The target is a glycosyltransferase family 9 protein from the PVC group.

Target sequence: MACLVRLNFVRILIVKLFPAAELFHALPTVHQLRRAYGAKIDWVVHEQGAEMVACFDDVNRVIVYPEDELKHANRQNFRKELHQETYDLVVDLQGAMQSALVCKSARKNRGAEVLGPSFQTEGACFMYTATTGIRDRERHPVVECMDVLRYLDIQTQPIAFPLRFPMPFLAKSLPHSFVACSLDGVRKKDRLTAAFWIETVQRLNHPVVLLGGRDSEELADEVEDSLLDLPIYNFVRQINLAEQGGVMQAAETVIACDALSVHMAAYLRCQTIALFGSGKTTRMQPFDSLCSVIEGSDIEPKAIVAARDELKEQRGEVVSF

Starting minibinder sequence: GREIILPYEGDKSVTVRYEIDDNGDEVPYLIFKDGDKEVEEKVTLKEALDTMAKYDDLRLANN

This is the structural model for those sequences.
Amino acid sequence: MACLVRLNFVRILIVKLFPAAELFHALPTVHQLRRAYGAKIDWVVHEQGAEMVACFDDVNRVIVYPEDELKHANRQNFRKELHQETYDLVVDLQGAMQSALVCKSARKNRGAEVLGPSFQTEGACFMYTATTGIRDRERHPVVECMDVLRYLDIQTQPIAFPLRFPMPFLAKSLPHSFVACSLDGVRKKDRLTAAFWIETVQRLNHPVVLLGGRDSEELADEVEDSLLDLPIYNFVRQINLAEQGGVMQAAETVIACDALSVHMAAYLRCQTIALFGSGKTTRMQPFDSLCSVIEGSDIEPKAIVAARDELKEQRGEVVSF
Amino acid sequence: GREIILPYEGDKSVTVRYEIDDNGDEVPYLIFKDGDKEVEEKVTLKEALDTMAKYDDLRLANN
């Protein structure tokens, strides 16, 4: 008989709380941890990121860290959820006080390691059994997360972002080919007005789906109302964030303005056009993806159409092997 | 700086706040509140983490 009965699998706790766009950077690391150990993955995330993490194909259980830390009952519920399992490995990919407290609270089997970045803040390293990696701000955050694999001597594999987003019922009405325009993150100084989008949609001369949250509703309504003769599908406020990912996955091209939407589209392997505001683009491009970036004063409808055409030609060239 | 607040009993809470000194090092301060009363103490990073962990455990044990 085997000397220990453990439900025949390793259980790993991932602690990465926020921001939502950066949650994607951990995916290749988590995927390779899951494969290397045959593991069950539990993930602690802030409430605002929980819906997104639930779409990560490798994640078996999402544990919601409440953002309202003043509510005693919310903290009790979180701790109860966290203590449902005992972990063989804990990996802190946040590297701060909140994540360190989670690491301390987590139940751990004998000999379990608690790993976190050597470049942690707020004293988080005092809760680790070992630190991983080195400070190198020249590296992409995806590669930075993978320092955990190097510490564990896990042979790296091709980088993958296993994602599964739901397809909303409304998507049944969509044509075979369309461009998705995500309106979230539009800044008032970015020239991304209704007039800009109206001209862009006209020049695309293709079915368009409008995506975005509550803050994008007025803009989306204005664009739709101005283009009544065109095949425009306004999904703003009619589908949730995860369902927007499903629509993006079906799109020919995704045009996006904020980090979350850009990373969703890019890691779903969509053709992506990222619009970054005037002169202040410090955003890192998505890792190893075909993402066309248009910045500052270069953001104009003609440039978007040209970028779409160029991306379509590149995909055609791949097919013509 | 950043603040992390843990209520632990009635009107009582403990907060940690971080400041960066001239050397670029994090300097934590613990702030204990009891109603209108507030006491602030400069501590080390380990003391801050150990204290916050203690009060996090105490708060949960009390339901």

Every structure and binding outcome here is a computational prediction, and none comes from an assay.

## Position 56

We begin with D to F at binder position 56, and predicted binding is much stronger. The starting design has no reliable placement on the target. Now F56, on the binder's helix, nestles among target Y65, R75, F78, L101 and S105, with a backbone hydrogen bond to R75. This largely hydrophobic patch probably suits a ring better than a charge. We keep F56.

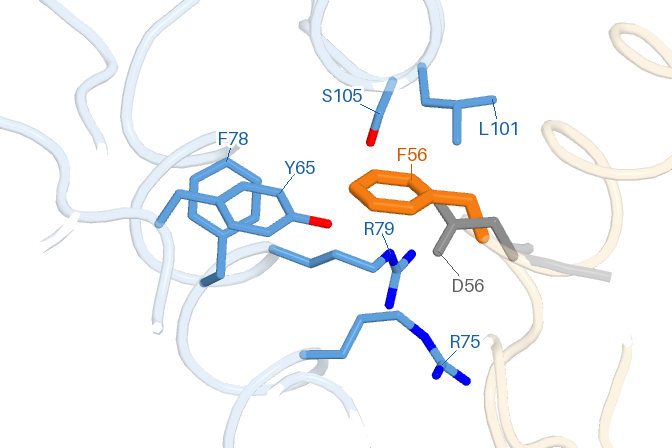
D to F at position 56 near target Y65, F78 and L101, with the old side chain gray, the new one orange and target residues blue. The close-ups each come from a single predicted structure, whose polar contacts are dashed; the discussion ignores those that don't recur across predictions.

## Position 53

With A to I at position 53, on the same helix, computed binding drops sharply. Alanine only grazes target L101, K104 and M127, whereas isoleucine presses against them. Meanwhile binder M52 loses contact with target L101, suggesting that the added bulk displaces the helix. Alanine stays.

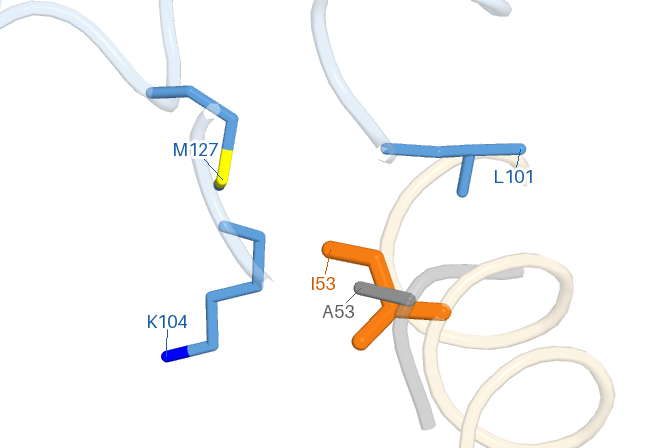
A to I at position 53, beside target L101, K104 and M127.

## Back to position 56

F to V at position 56 is predicted to destabilize the complex greatly. The ring's fit against target Y65, F78 and L101 gives way to an uncertain placement of the whole binder. Valine is hydrophobic too, but seems too short for this patch, so we retain phenylalanine.

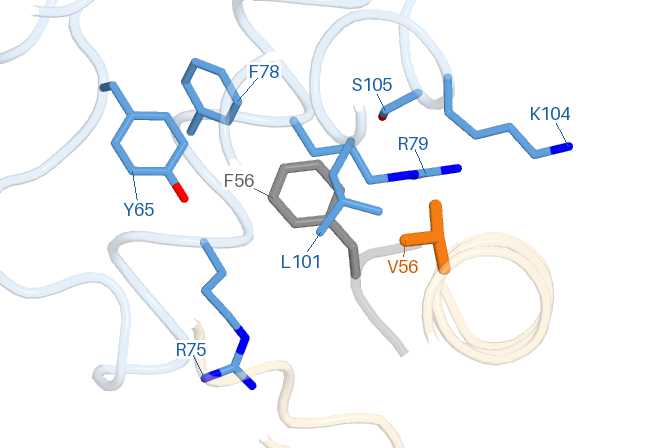
F to V at position 56, with target Y65, F78 and L101.

## Position 3

Next comes E to T at position 3, in the binder's first strand, and computed binding goes up. Either residue only brushes target E69, but removing a negative charge may ease repulsion there. Elsewhere, binder R2 gains contact with target F18, although binder D57 loses its salt bridge to target R79. T3 carries forward.

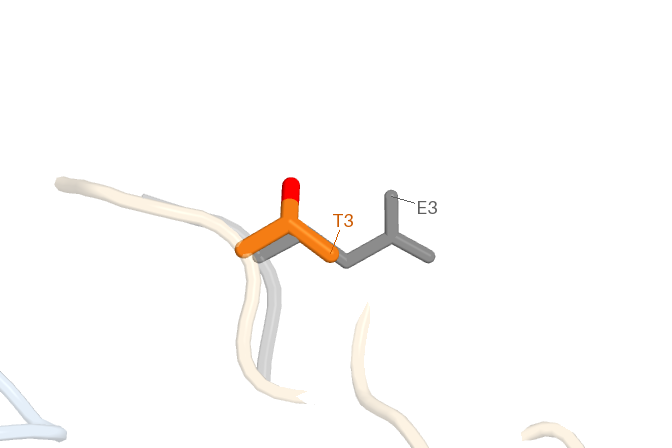
E to T at position 3, with no target residue near enough to draw.

## Position 55

On the helix, Y to Q at position 55 is predicted to weaken binding. Both side chains merely skim target R75, so the local contacts explain little. The effect may be indirect, since binder R2 and P7 lose contact with target H46 and H72, respectively. Tyrosine remains.

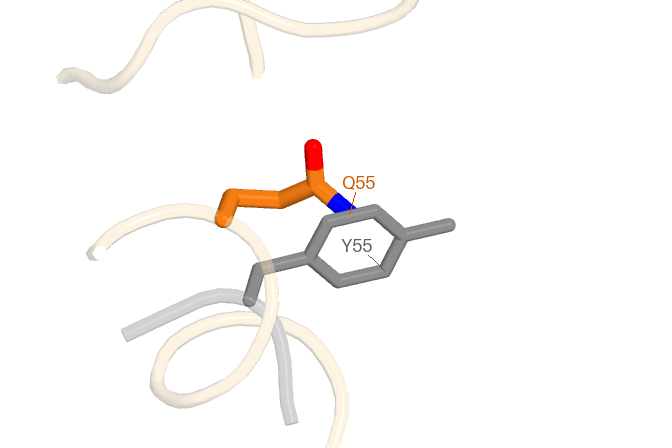
Y to Q at position 55, where no target residue is close enough to show.

## Position 52

Predicted binding is much weaker with M to V at helix position 52. Valine still meets target M97 and L101, as methionine does, but the binder's first strand loses contacts with target F18, H46 and H72. Perhaps a short, branched side chain seats the helix differently. We keep methionine.

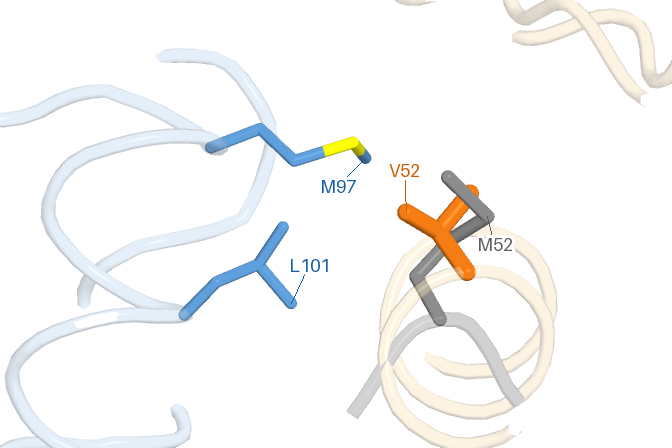
M to V at position 52, beside target M97 and L101.

## Position 52 again

M to W at the same position sends computed binding far down. Where methionine rests against target M97 and L101, tryptophan leaves the binder with no dependable docking arrangement. Its rigid rings may be too bulky for a space that accommodates a flexible chain. M52 stays.

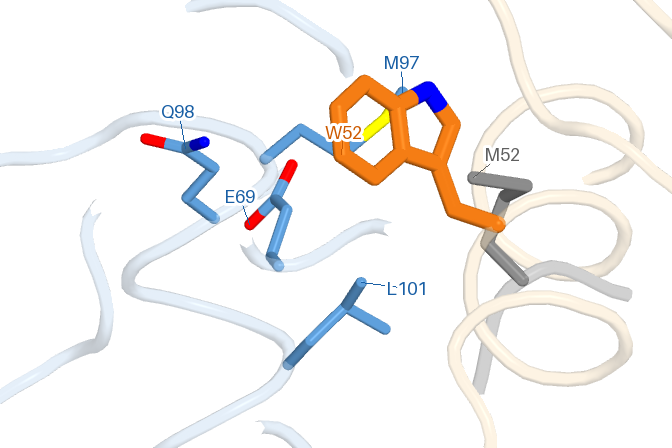
M to W at position 52, near target M97, Q98 and L101.

## Back to position 53

A to S at position 53 leaves predicted binding about the same. Serine makes the same glancing contacts as alanine with target L101, K104 and M127. Set beside isoleucine, this suggests that size matters more here than polarity. The best design so far keeps alanine.

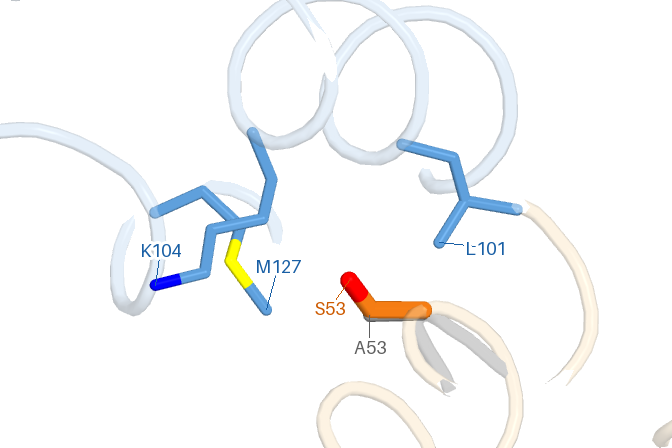
A to S at position 53, with target L101, K104 and M127.

## Positions 7, 26 and 60

This variant combines P to R at position 7, E to Y at position 26 and L to N at position 60, and predicted binding is weaker.

In the first strand, R7 trades proline's contact with target H72 for contacts with K71 and E69, including a salt bridge to the latter. In the third strand, Y26 loses glutamate's contact with target T121 and its hydrogen bond to the E122 backbone. On the helix, N60 gives up leucine's contact with target H72 and just reaches Q76. We cannot single out a cause, and none of the changes is kept.

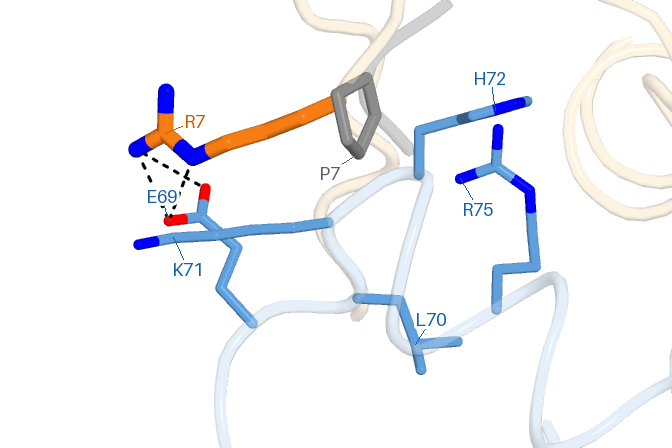
P to R at position 7, near target E69, L70, K71 and H72.

## Position 49

L to A at helix position 49 is predicted to stabilize the complex. Leucine touches target M97, G123, F126 and M127, while alanine retains only F126. However, binder Y18 gains a hydrogen bond to the backbone of target E122, so the smaller side chain may let the binder settle more favorably. A49 joins the best design so far.

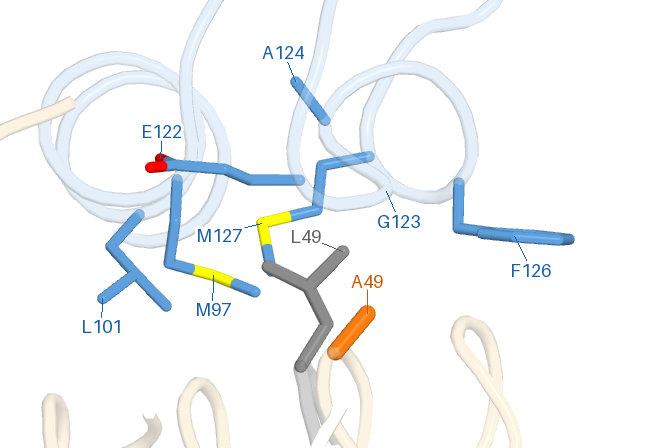
L to A at position 49, among target M97, G123, F126 and M127.

## Positions 1, 2 and 52

With G to H at position 1, R to H at position 2 and M to F at position 52, computed binding falls steeply. In the first strand, H1 lacks glycine's backbone hydrogen bond to target E122, and H2 loses arginine's close fit against target F18 and H46. On the helix, F52 meets target L101 but no longer M97. Any of these losses could contribute, and we drop the whole set.

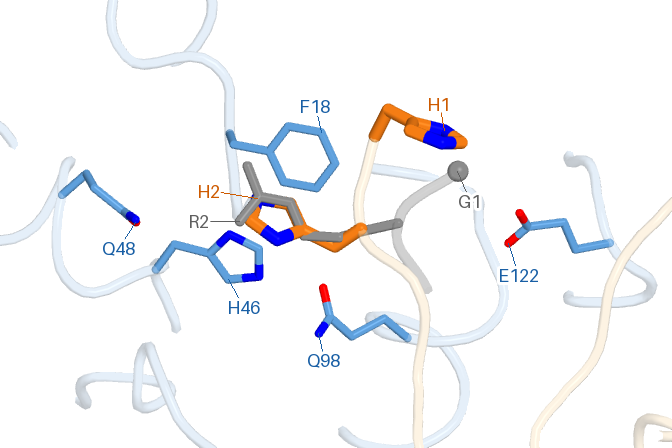
G to H at position 1 and R to H at position 2, with target F18, H46 and E122.

## Positions 4, 5 and 59

Together, I to L at position 4, I to T at position 5 and R to M at position 59 are predicted to strengthen binding.

In the first strand, position 4 shifts from target L101 to M97 and Q98, while T5 gives up isoleucine's contacts with target E69 and L70. On the helix, arginine hardly reaches target R79, whereas methionine lies against target L70 and R75. Removing a positive charge near those arginines may help, but no variant separates the changes. All three carry forward.

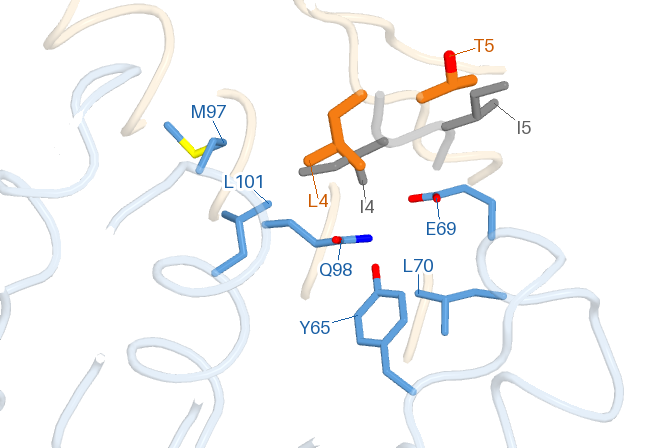
I to L at position 4 and I to T at position 5, near target E69, L70, M97 and Q98.

## Position 56 revisited

F to A at position 56 makes predicted binding far weaker. In the best design so far, the ring contacts target Y65, L101, V102 and S105, while alanine scarcely reaches L101. As with valine, the patch is probably left unfilled. F56 stays.

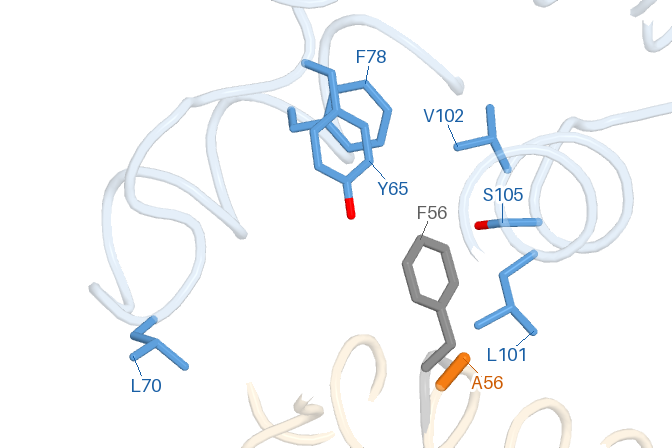
F to A at position 56, with target Y65, L101, V102 and S105.

## Position 63

Computed binding is essentially unchanged by N to E at position 63, in the binder's terminal loop. A hydrogen bond to target Q76 is replaced by contact with target H72, apparently an even trade. We keep asparagine.

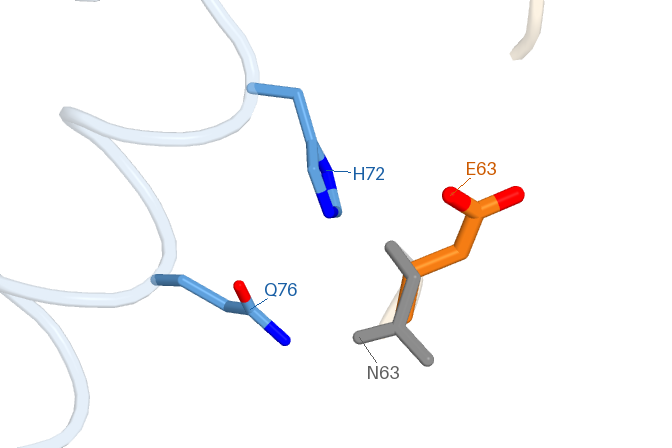
N to E at position 63, beside target H72 and Q76.

## Back to position 49

With A to S at position 49, predicted binding holds about steady. Serine preserves the contact with target F126 and adds a hydrogen bond to the backbone of target G123. The cost of stripping water from the hydroxyl may offset that bond. Alanine remains.

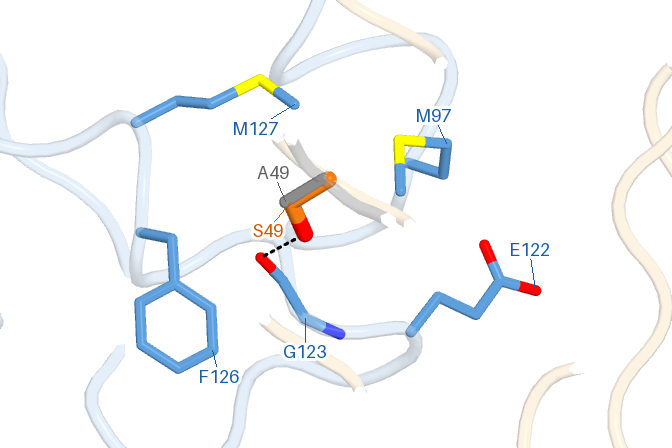
A to S at position 49, near target G123 and F126.

## What the predictions favor

The best design overall is: GRTLTLPYEGDKSVTVRYEIDDNGDEVPYLIFKDGDKEVEEKVTLKEAADTMAKYFDLMLANN

It differs from the start by T3, L4, T5, A49, F56 and M59. Its predicted binding is much stronger, and its interface is modelled with confidence.

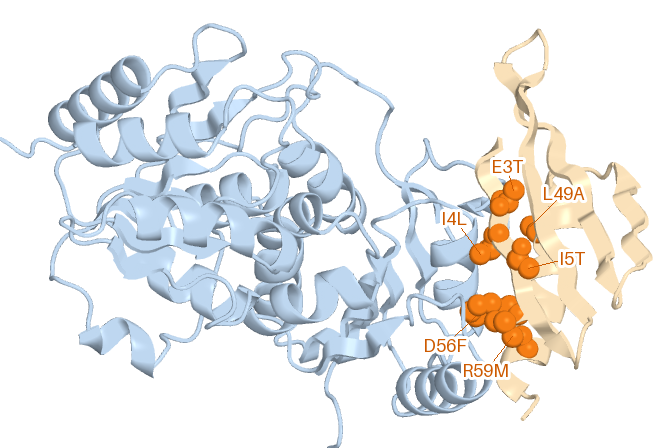
The final complex, with the target pale blue, the binder pale orange and side chains that differ from the start as orange spheres.

The predictions favor an interface built around the binder's helix. Position 56 calls for a large hydrophobic side chain against target Y65, L101, V102 and S105, with phenylalanine the best of those tried. Position 52 favors flexible methionine beside target L101. Positions 49 and 53 favor small residues, alanine or serine, facing target F126 and M127, and position 55 prefers tyrosine to glutamine.

Around this core, binder R2 forms a salt bridge with target E122, whose backbone takes hydrogen bonds from binder Y18 and E26. Neutral threonine is favored at binder position 3, while L4, T5 and M59 are supported only as a group.

The predictions argue against aspartate, valine or alanine at position 56, valine or tryptophan at 52, and bulky side chains at 49 or 53, where extra contact comes with weaker computed binding.